Target, the PasA protein of Saccharophagus degradans: MSKALKLASMVNQQLAFAKSLWQQAESLGAGFNAHACKQAGIMQLCTGLCLYAKEIGLVEDETLPVSVNAILAKLLAMGDGVGADFRYEQLRDLARDDSSWLAHIAAIEPSLFEPKPVPAPADENIIAVSLGAQRETHWLNVELAILQGIRDQCAGLIRDQREVSSEY

Starting design, an 85-residue minibinder: SETVIVNISVGDKSISVEITKDIYDKVMKQIEEMADDYDDDDLSKLIYALALASFIYYLMRLQGKDTELVFEFYNYATMEVLESS

Computed backbone of the complex, before any changes:
């Protein structure tokens, strides 16, 4: 199996695992077991994105992307000189869009290693929630349905990019 | 040295990973914050092993360590959790 086919298989597996772990978390309901499955699913999705970046050559083989935020930083640093690869440009456009699913999972990722959110309200946070989508960024507070939506959009983008890039 | 060896077991498989003390302390703090209501049944032990492997894998990746064996074990642990449900 070629390196590209191995990476594609690993990406697919990580996205499937994230979906299944979140279904398990929903079935478990609450407590440690549900939280652990929820968190592991987020890590699986983030890992799948990192592997996809490697699959499409956005990152060199010798420099494994360490996080979704590292991929985002690379996308945002791309100049107009990359223009021929529609996959990179599409991902860069998502990275620039603060409301995109990519920006959302990138905002969630750092919270995996942060303490539980402090309950003290902030006027800025209250106003932001009132004016925009109710967008949580700490993994404990993000609903499983929202996470499944992010995964589905990610899987859809990858499927579409693979279909277009599979040329004779 | 500033490293710790962590042993993780899932079913008949086990792995030993050498991680920095800073990673170990972060992992154990996250696990403790999640474990307030930890049960000792078989499913809970399996999910605990998954949580431990997940944190170690991701933090080792952030340090640029070779994670190939931990990644394989992490996916194996994931499969075991999903098969037990």
């Amino acid at each position: 199996m070629s390196k590209a086919l191995k990476l594609a298989s690993m990406v697919n597996q990580q996205l499937a695992f994230a979906k299944s772990l979140w279904q398990q978390a929903e079935s478990l309901g609450a407590g440690f077991n549900a939280h652990a499955c929820k968190q592991a699913g987020i890590m699986q999705l983030c890992t799948g994105l990192c592997l996809y970046a490697k699959e499409i050559g956005l990152v060199e083989d010798e420099t494994l992307p360490v996080s979704v935020n590292a991929i985002l930083a690379k996308l945002l640093a791309m100049g107009d000189g990359v223009g021929a690869d529609f996959r990179y440009e599409q991902l860069r456009d998502l990275a620039r869009d603060d409301s995109s699913w990519l920006a959302h999972i990138a905002a969630i990722e750092p919270s995996l290693f942060e303490p539980k959110p402090v309950p003290a309200p902030a006027d800025e946070n209250i106003i932001a929630v009132s004016l925009g989508a109710q967008r949580e960024t700490h993994w404990l507070n993000v609903e499983l349905a929202i996470l499944q939506g992010i995964r589905d959009q990610c899987a859809g983008l990858i499927r579409d990019q693979r279909e277009v890039s599979s040329e004779y | 040295s500033e490293t710790v060896i962590v042993n993780i077991s899932v079913g008949d498989k086990s792995i030993s990973v050498e991680i920095t003390k800073d990673i170990y302390d972060k992992v154990m703090k996250q696990i403790e914050e999640m474990a307030d209501d930890y049960d000792d049944d078989d499913l809970s032990k399996l999910i605990y092993a998954l949580a431990l492997a997940s944190f170690i894998y991701y933090l080792m990746r952030l340090q640029g360590k070779d994670t190939e064996l931990v990644f394989e074990f992490y996916n194996y642990a994931t499969m075991e959790v999903l098969e037990s449900s």

The site on PasA was mostly helical. The binder's first helix lay against target Phe32, Phe113 and Trp139, its second crossed target Ala40, Met43 and Thr47, and its third met target Gln14, Phe17 and Gln44. All structures and binding effects here were computed, and would need confirming by experiment. Residues belong to the binder unless marked as the target's.

## Variant 1: positions 30 and 34

Gln30 to Lys and Met34 to Leu edited the first helix. Gln30 had hydrogen-bonded to the backbone of target Phe113, and Met34 had touched target Phe32, His35, Ala36 and Trp139. With these edits, predicted affinity rose, and the variant became the parent, the design on which further edits were made. Lys30 bonded to the backbone of target Leu112, while Leu34 kept methionine's neighbours, perhaps filling that space with less flexibility.

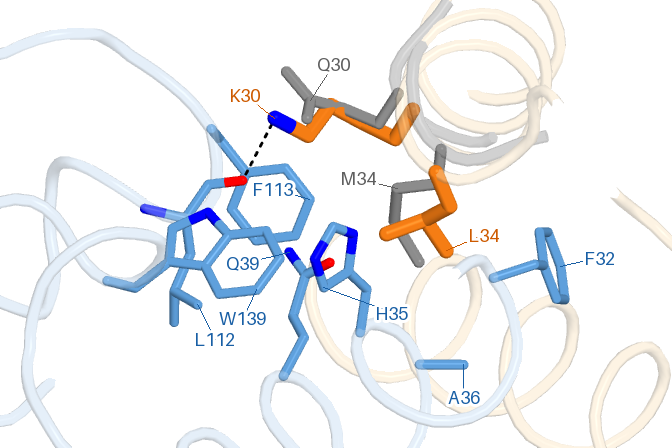
Gln30 to Lys and Met34 to Leu near target Phe32, Leu112 and Phe113, with old side chains gray, new ones orange and target residues blue. In every panel, a dashed line is a polar contact in that particular model; the text counts only contacts that most of the models share.

## Variant 2: positions 48 and 64

Tyr48 to Val changed a second-helix contact with target Phe32, and Gly64 to Thr changed a loop residue with no steady partner. All told, the variant was predicted to bind far more weakly. Thr64 reached target Leu64 and Pro65, but valine probably covered target Phe32 less well, and the loop may have needed glycine's flexibility.

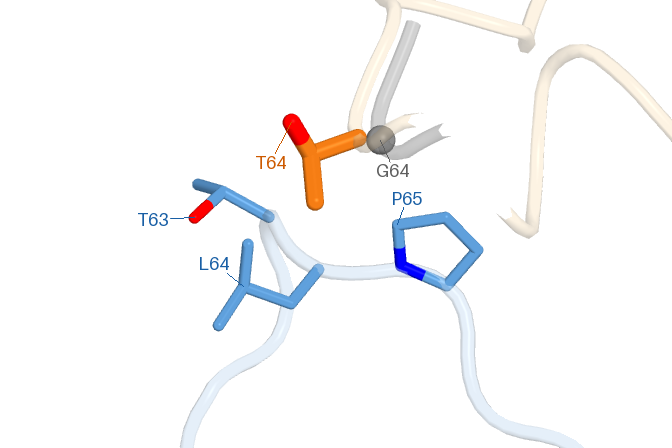
Gly64 to Thr beside target Leu64 and Pro65.

## Variant 3: positions 55 and 85

Phe55 to Leu came with Ser85 to His. Phe55, in the second helix, had touched target Gln39, Met43 and Phe113, and the terminal serine had hydrogen-bonded to target Gln24. This form gripped about as tightly in the model and was not kept. Leucine held the same neighbours, suggesting the ring was dispensable, while histidine merely rested against target Gln24.

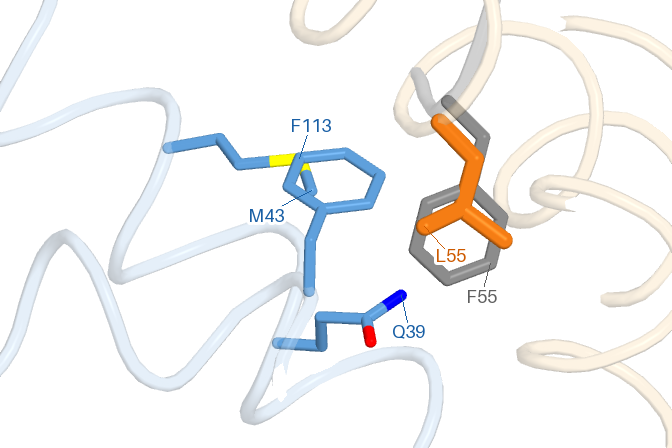
Phe55 to Leu among target Gln39, Met43 and Phe113.

## Variant 4: positions 47 and 55

Ile47 to Tyr altered a second-helix contact with target Asn33 and Cys37, while Phe55 to Pro removed the ring beside target Gln39. Predicted recognition roughly equalled that of the parent, which stayed. Tyr47 added a hydrogen bond to target Gln24 and contact with target Leu28, possibly offsetting the strain proline usually brings to a helix.

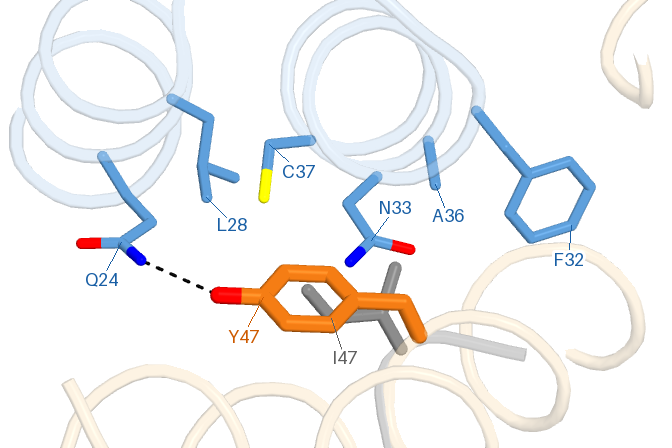
Ile47 to Tyr near target Gln24, Leu28 and Asn33.

## Variant 5: positions 47 and 74

Ile47 to Trp, beside target Asn33 and Cys37, accompanied Tyr74 to Ile in the third helix. Tyr74 had hydrogen-bonded to the backbone of target Ala40 and lain against target Gln44. With both in place, the modelled binder appeared to fall far short of the parent. Trp47 reached further, to target Leu21 and Gln24, but Ile74 only grazed target Gln44. Losing tyrosine's hydroxyl, and its bond, was a plausible cause.

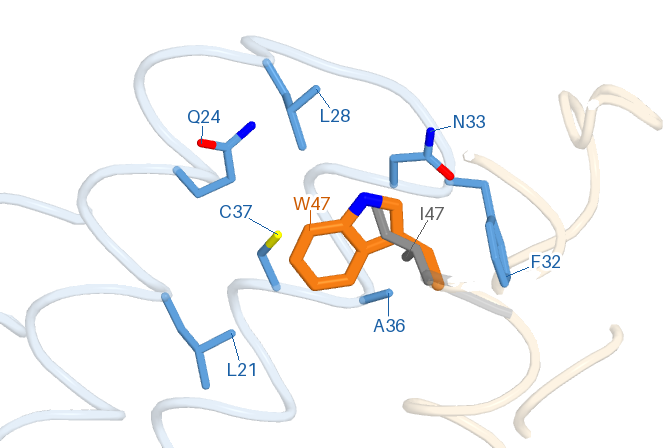
Ile47 to Trp near target Leu21, Gln24 and Cys37.

## Variant 6: positions 55 and 74

Phe55 to Met and Tyr74 to Lys replaced the rings against target Met43 and Gln44, respectively. With these edits, computed affinity fell steeply. The binder could not be placed reliably, so contacts offered no explanation.

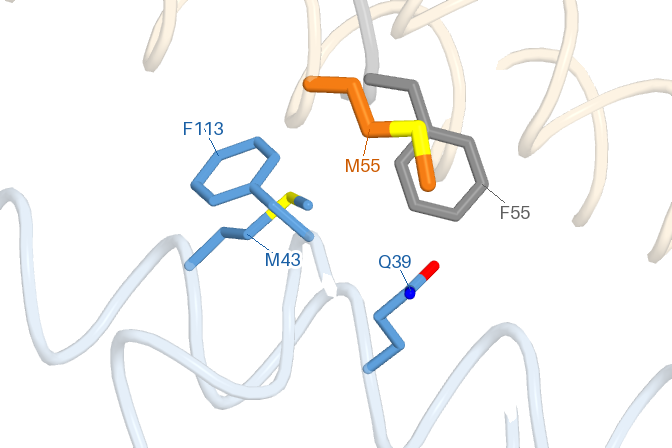
Phe55 to Met with target Gln39, Met43 and Phe113.

## Variant 7: positions 30 and 82

Lys30 to Ser shortened the residue bonded to target Leu112, and Leu82 to Glu changed a third-helix contact with target Ser20 and Leu21. Overall, the variant was expected to bind much more weakly. No trustworthy arrangement emerged, though a charge beside target Leu21 may have been costly.

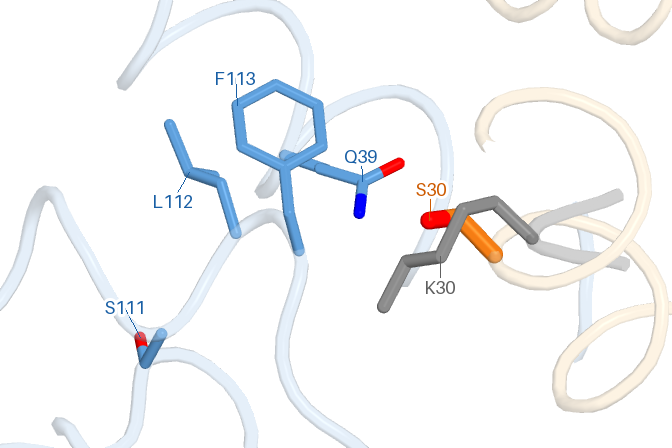
Lys30 to Ser with target Leu112 and Phe113.

## Variant 8: positions 35 and 55

Ala35 to Met enlarged a loop residue touching target Phe32, and Phe55 to Gln put an amide where the ring had met target Gln39, Met43 and Phe113. This form was predicted to grip more tightly and became the parent. Gln55 hydrogen-bonded to target Gln39, Met35 stayed on target Phe32, and Leu34 gained target Leu140. Either the polar pairing or fuller cover of the target's ring could have helped.

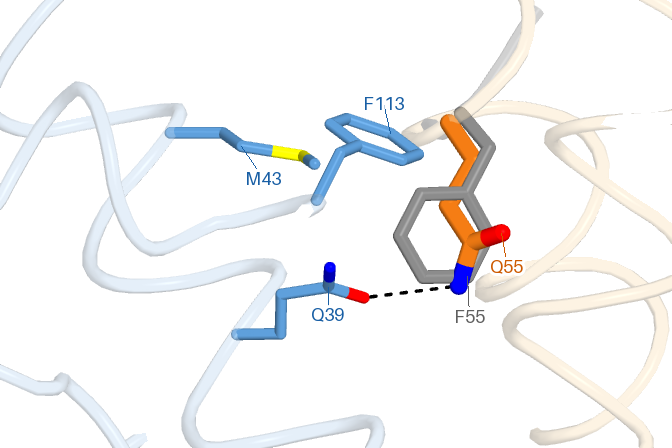
Phe55 to Gln among target Gln39, Met43 and Phe113.

## Variant 9: positions 58 and 74

Tyr58 to Ile was paired with Tyr74 to Ile. Tyr58, in the second helix, had touched target Met43, Cys46 and Leu112 and hydrogen-bonded to target Glu109; Tyr74 had bonded to the backbone of target Ala40 and Gln44. Predicted recognition was far poorer than in the parent. Both isoleucines touched target Met43 but made none of those bonds, suggesting that nonpolar contact alone was insufficient.

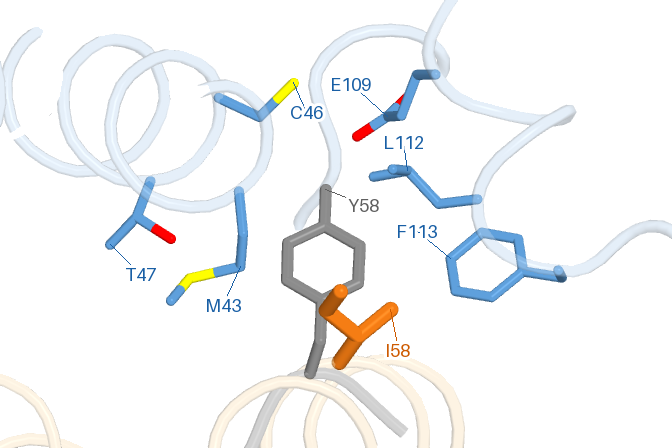
Tyr58 to Ile near target Met43, Glu109 and Leu112.

## Variant 10: positions 47 and 71

Ile47 to Gln changed the contact with target Asn33 and Cys37, and Phe71 to Trp enlarged a third-helix ring against target Gln14 and Thr47. So edited, the binder appeared to underperform the parent in the model. Gln47 traded target Cys37 for Ala36, and Trp71 traded target Thr47 for Met10 and Leu51. The new contacts presumably fitted less well.

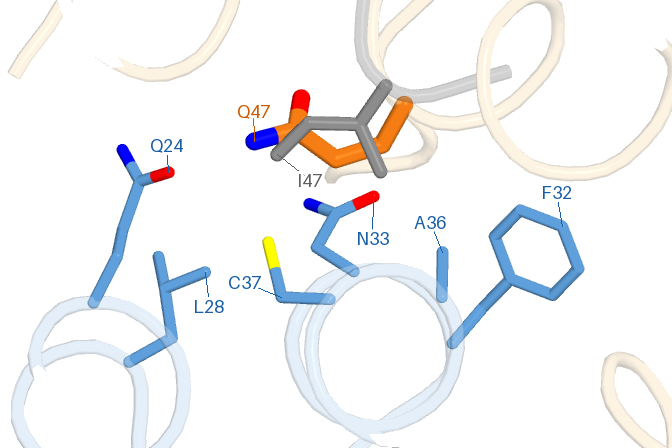
Ile47 to Gln near target Asn33, Ala36 and Cys37.

## Variant 11: positions 61 and 75

Arg61 to Asn, in the second helix, came with Asn75 to Asp, in the third. Arg61 had hydrogen-bonded to target Thr47 and the backbone of target Val66, and Asn75 to target Gln14 and Gln44. With these edits, predicted affinity dropped sharply. Asn61 kept only the backbone bond, probably for lack of reach, and Asp75 bonded to target Gln13 and Gln14, abandoning target Gln44.

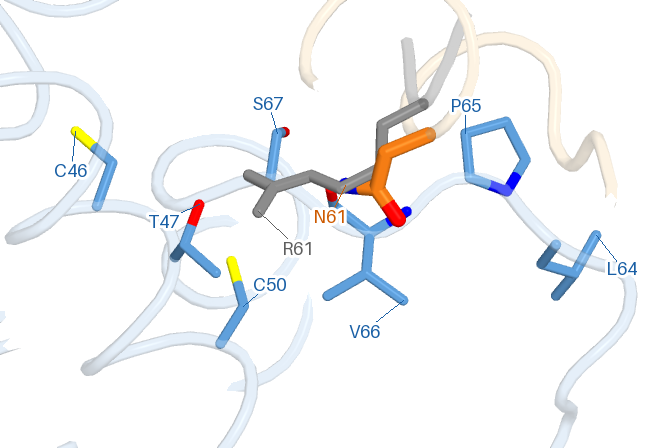
Arg61 to Asn near target Thr47, Cys50 and Val66.

## Variant 12: positions 59 and 82

Leu59 to Tyr altered a second-helix contact with target Phe113, and Leu82 to Met altered the residue against target Ser20 and Leu21. All told, computed binding was weaker. Tyr59 found no new partner, while Met82 shifted from target Leu21 to Phe17. Leucine's compact shape may have suited one or both places better.

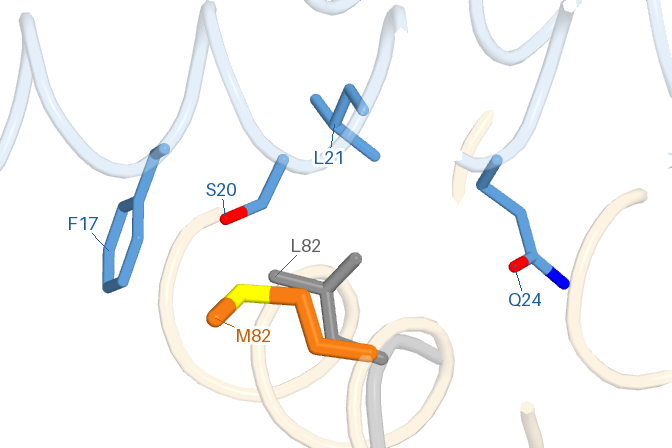
Leu82 to Met beside target Phe17, Ser20 and Leu21.

## Variant 13: positions 33 and 55

Glu33 to Met changed a first-helix residue touching target Pro115 and Lys116, and Gln55 to Arg changed the partner of target Gln39. This form had a far looser predicted grip. Arg55 still hydrogen-bonded to target Gln39, but Met33 had no steady contact. Losing an acid beside the target's lysine may have mattered, as may arginine's bulk and charge.

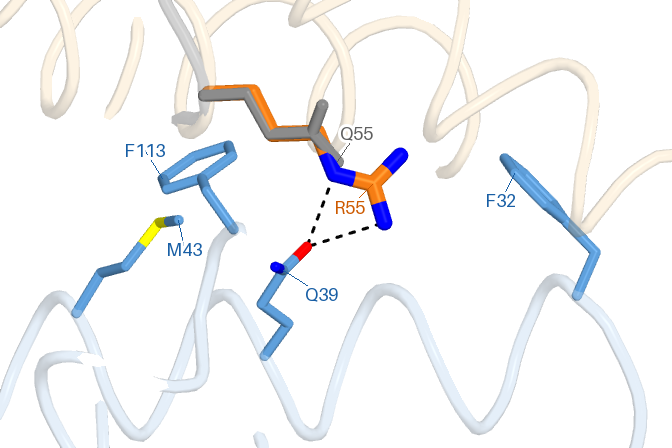
Gln55 to Arg near target Gln39 and Phe113.

## Variant 14: positions 50 and 75

Leu50 to Ala trimmed a second-helix residue lying on target Ala40, and Asn75 to Leu replaced the amide bonded to target Gln14 and Gln44. Modelled recognition was much poorer than in the parent. Ala50 made no steady contact, and Leu75 kept only target Phe17. Lost packing and lost hydrogen bonds could each have contributed.

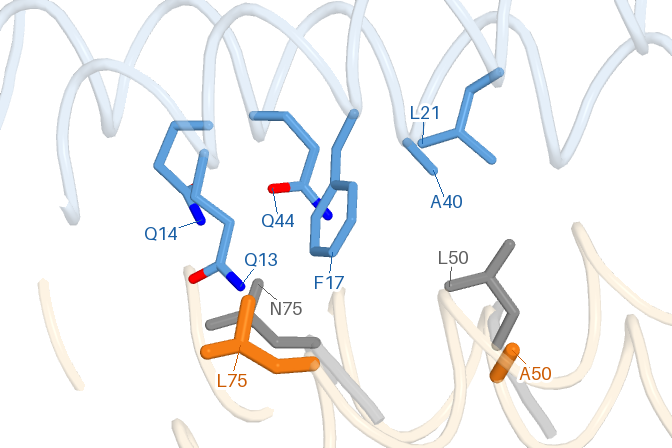
Leu50 to Ala and Asn75 to Leu with target Gln14, Phe17, Ala40 and Gln44.

## Variant 15: positions 58 and 59

Tyr58 to Ile and Leu59 to Gly edited neighbours that had met target Glu109 and Phe113, respectively. With both in place, the binder was predicted to trail the parent badly. Ile58 again lost target Cys46 and Glu109, and Gly59 scarcely reached target Phe113. Glycine may also have destabilized the helix.

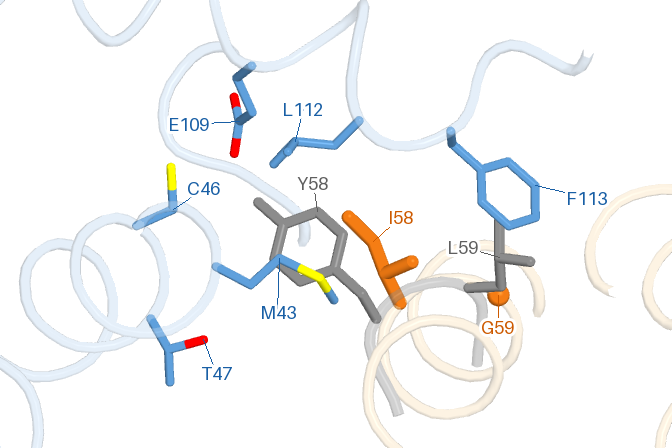
Tyr58 to Ile and Leu59 to Gly near target Met43, Glu109 and Phe113.

## Variant 16: positions 71 and 82

Phe71 to Pro replaced the ring on target Gln14 and Thr47, and Leu82 to Ala shortened the side chain on target Ser20 and Leu21. With these edits, expected affinity fell greatly. Pro71 had no lasting contact, and Ala82 only brushed target Ser20, so the third helix probably lost support toward both ends.

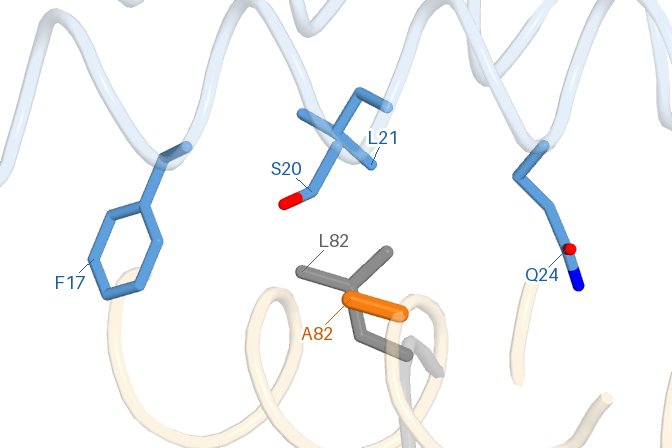
Leu82 to Ala beside target Ser20 and Leu21.

## Variant 17: positions 57 and 58

Tyr57 to Ile and Tyr58 to His replaced second-helix residues hydrogen-bonded to target Thr47 and Glu109, respectively. Overall, the variant was predicted to bind far more weakly. Both bonds vanished, Ile57 hardly met target Met43, and His58 rested on target Met43, Leu112 and Phe113. Tyrosine's reach and hydroxyl probably mattered at one or both positions.

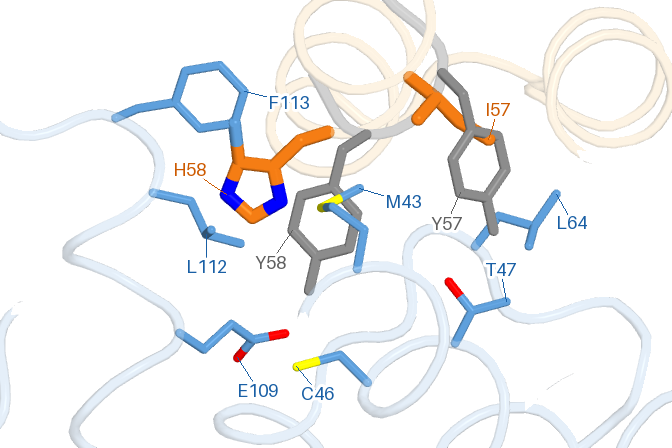
Tyr57 to Ile and Tyr58 to His near target Met43, Thr47 and Glu109.

## The resulting design

Variant 8 was the best overall, with far better predicted binding than the start. It carried Gln30 to Lys, Met34 to Leu, Ala35 to Met and Phe55 to Gln.

Final sequence: SETVIVNISVGDKSISVEITKDIYDKVMKKIEELMDDYDDDDLSKLIYALALASQIYYLMRLQGKDTELVFEFYNYATMEVLESS

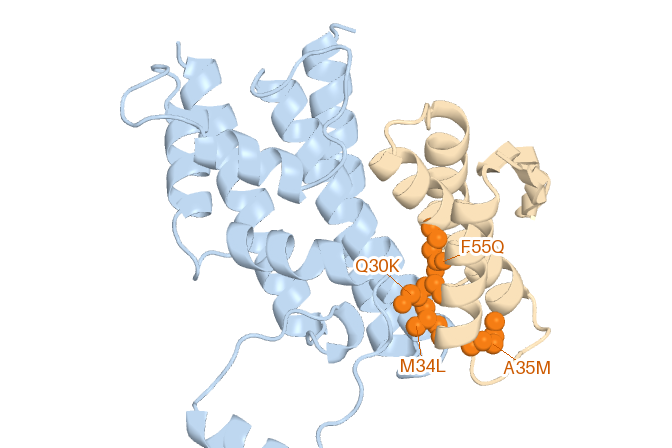
The final complex, with the target pale blue, the binder pale orange and side chains that differ from the start as orange spheres.

## What PasA wanted from a binder

Because edits came in pairs, single-position preferences remained inferences. The predictions favored nonpolar Leu34 and Met35, with Tyr48, around target Phe32, and Lys30 and Glu33 along the target loop from Phe113 to Lys116. Across the middle they favored side chains that reached hydrogen-bond partners: Gln55 to target Gln39, Tyr57 and Arg61 to target Thr47, Tyr58 to target Glu109, Tyr74 to the target backbone, and Asn75 to target Gln14 and Gln44. Phe71 and leucines 50, 59 and 82 supplied the surrounding nonpolar fit.

Positions 47, 55 and 85 tolerated some substitutions. The predictions argued against replacing the interface tyrosines, shortening Arg61 or shrinking the nonpolar contacts, even when new contacts appeared elsewhere.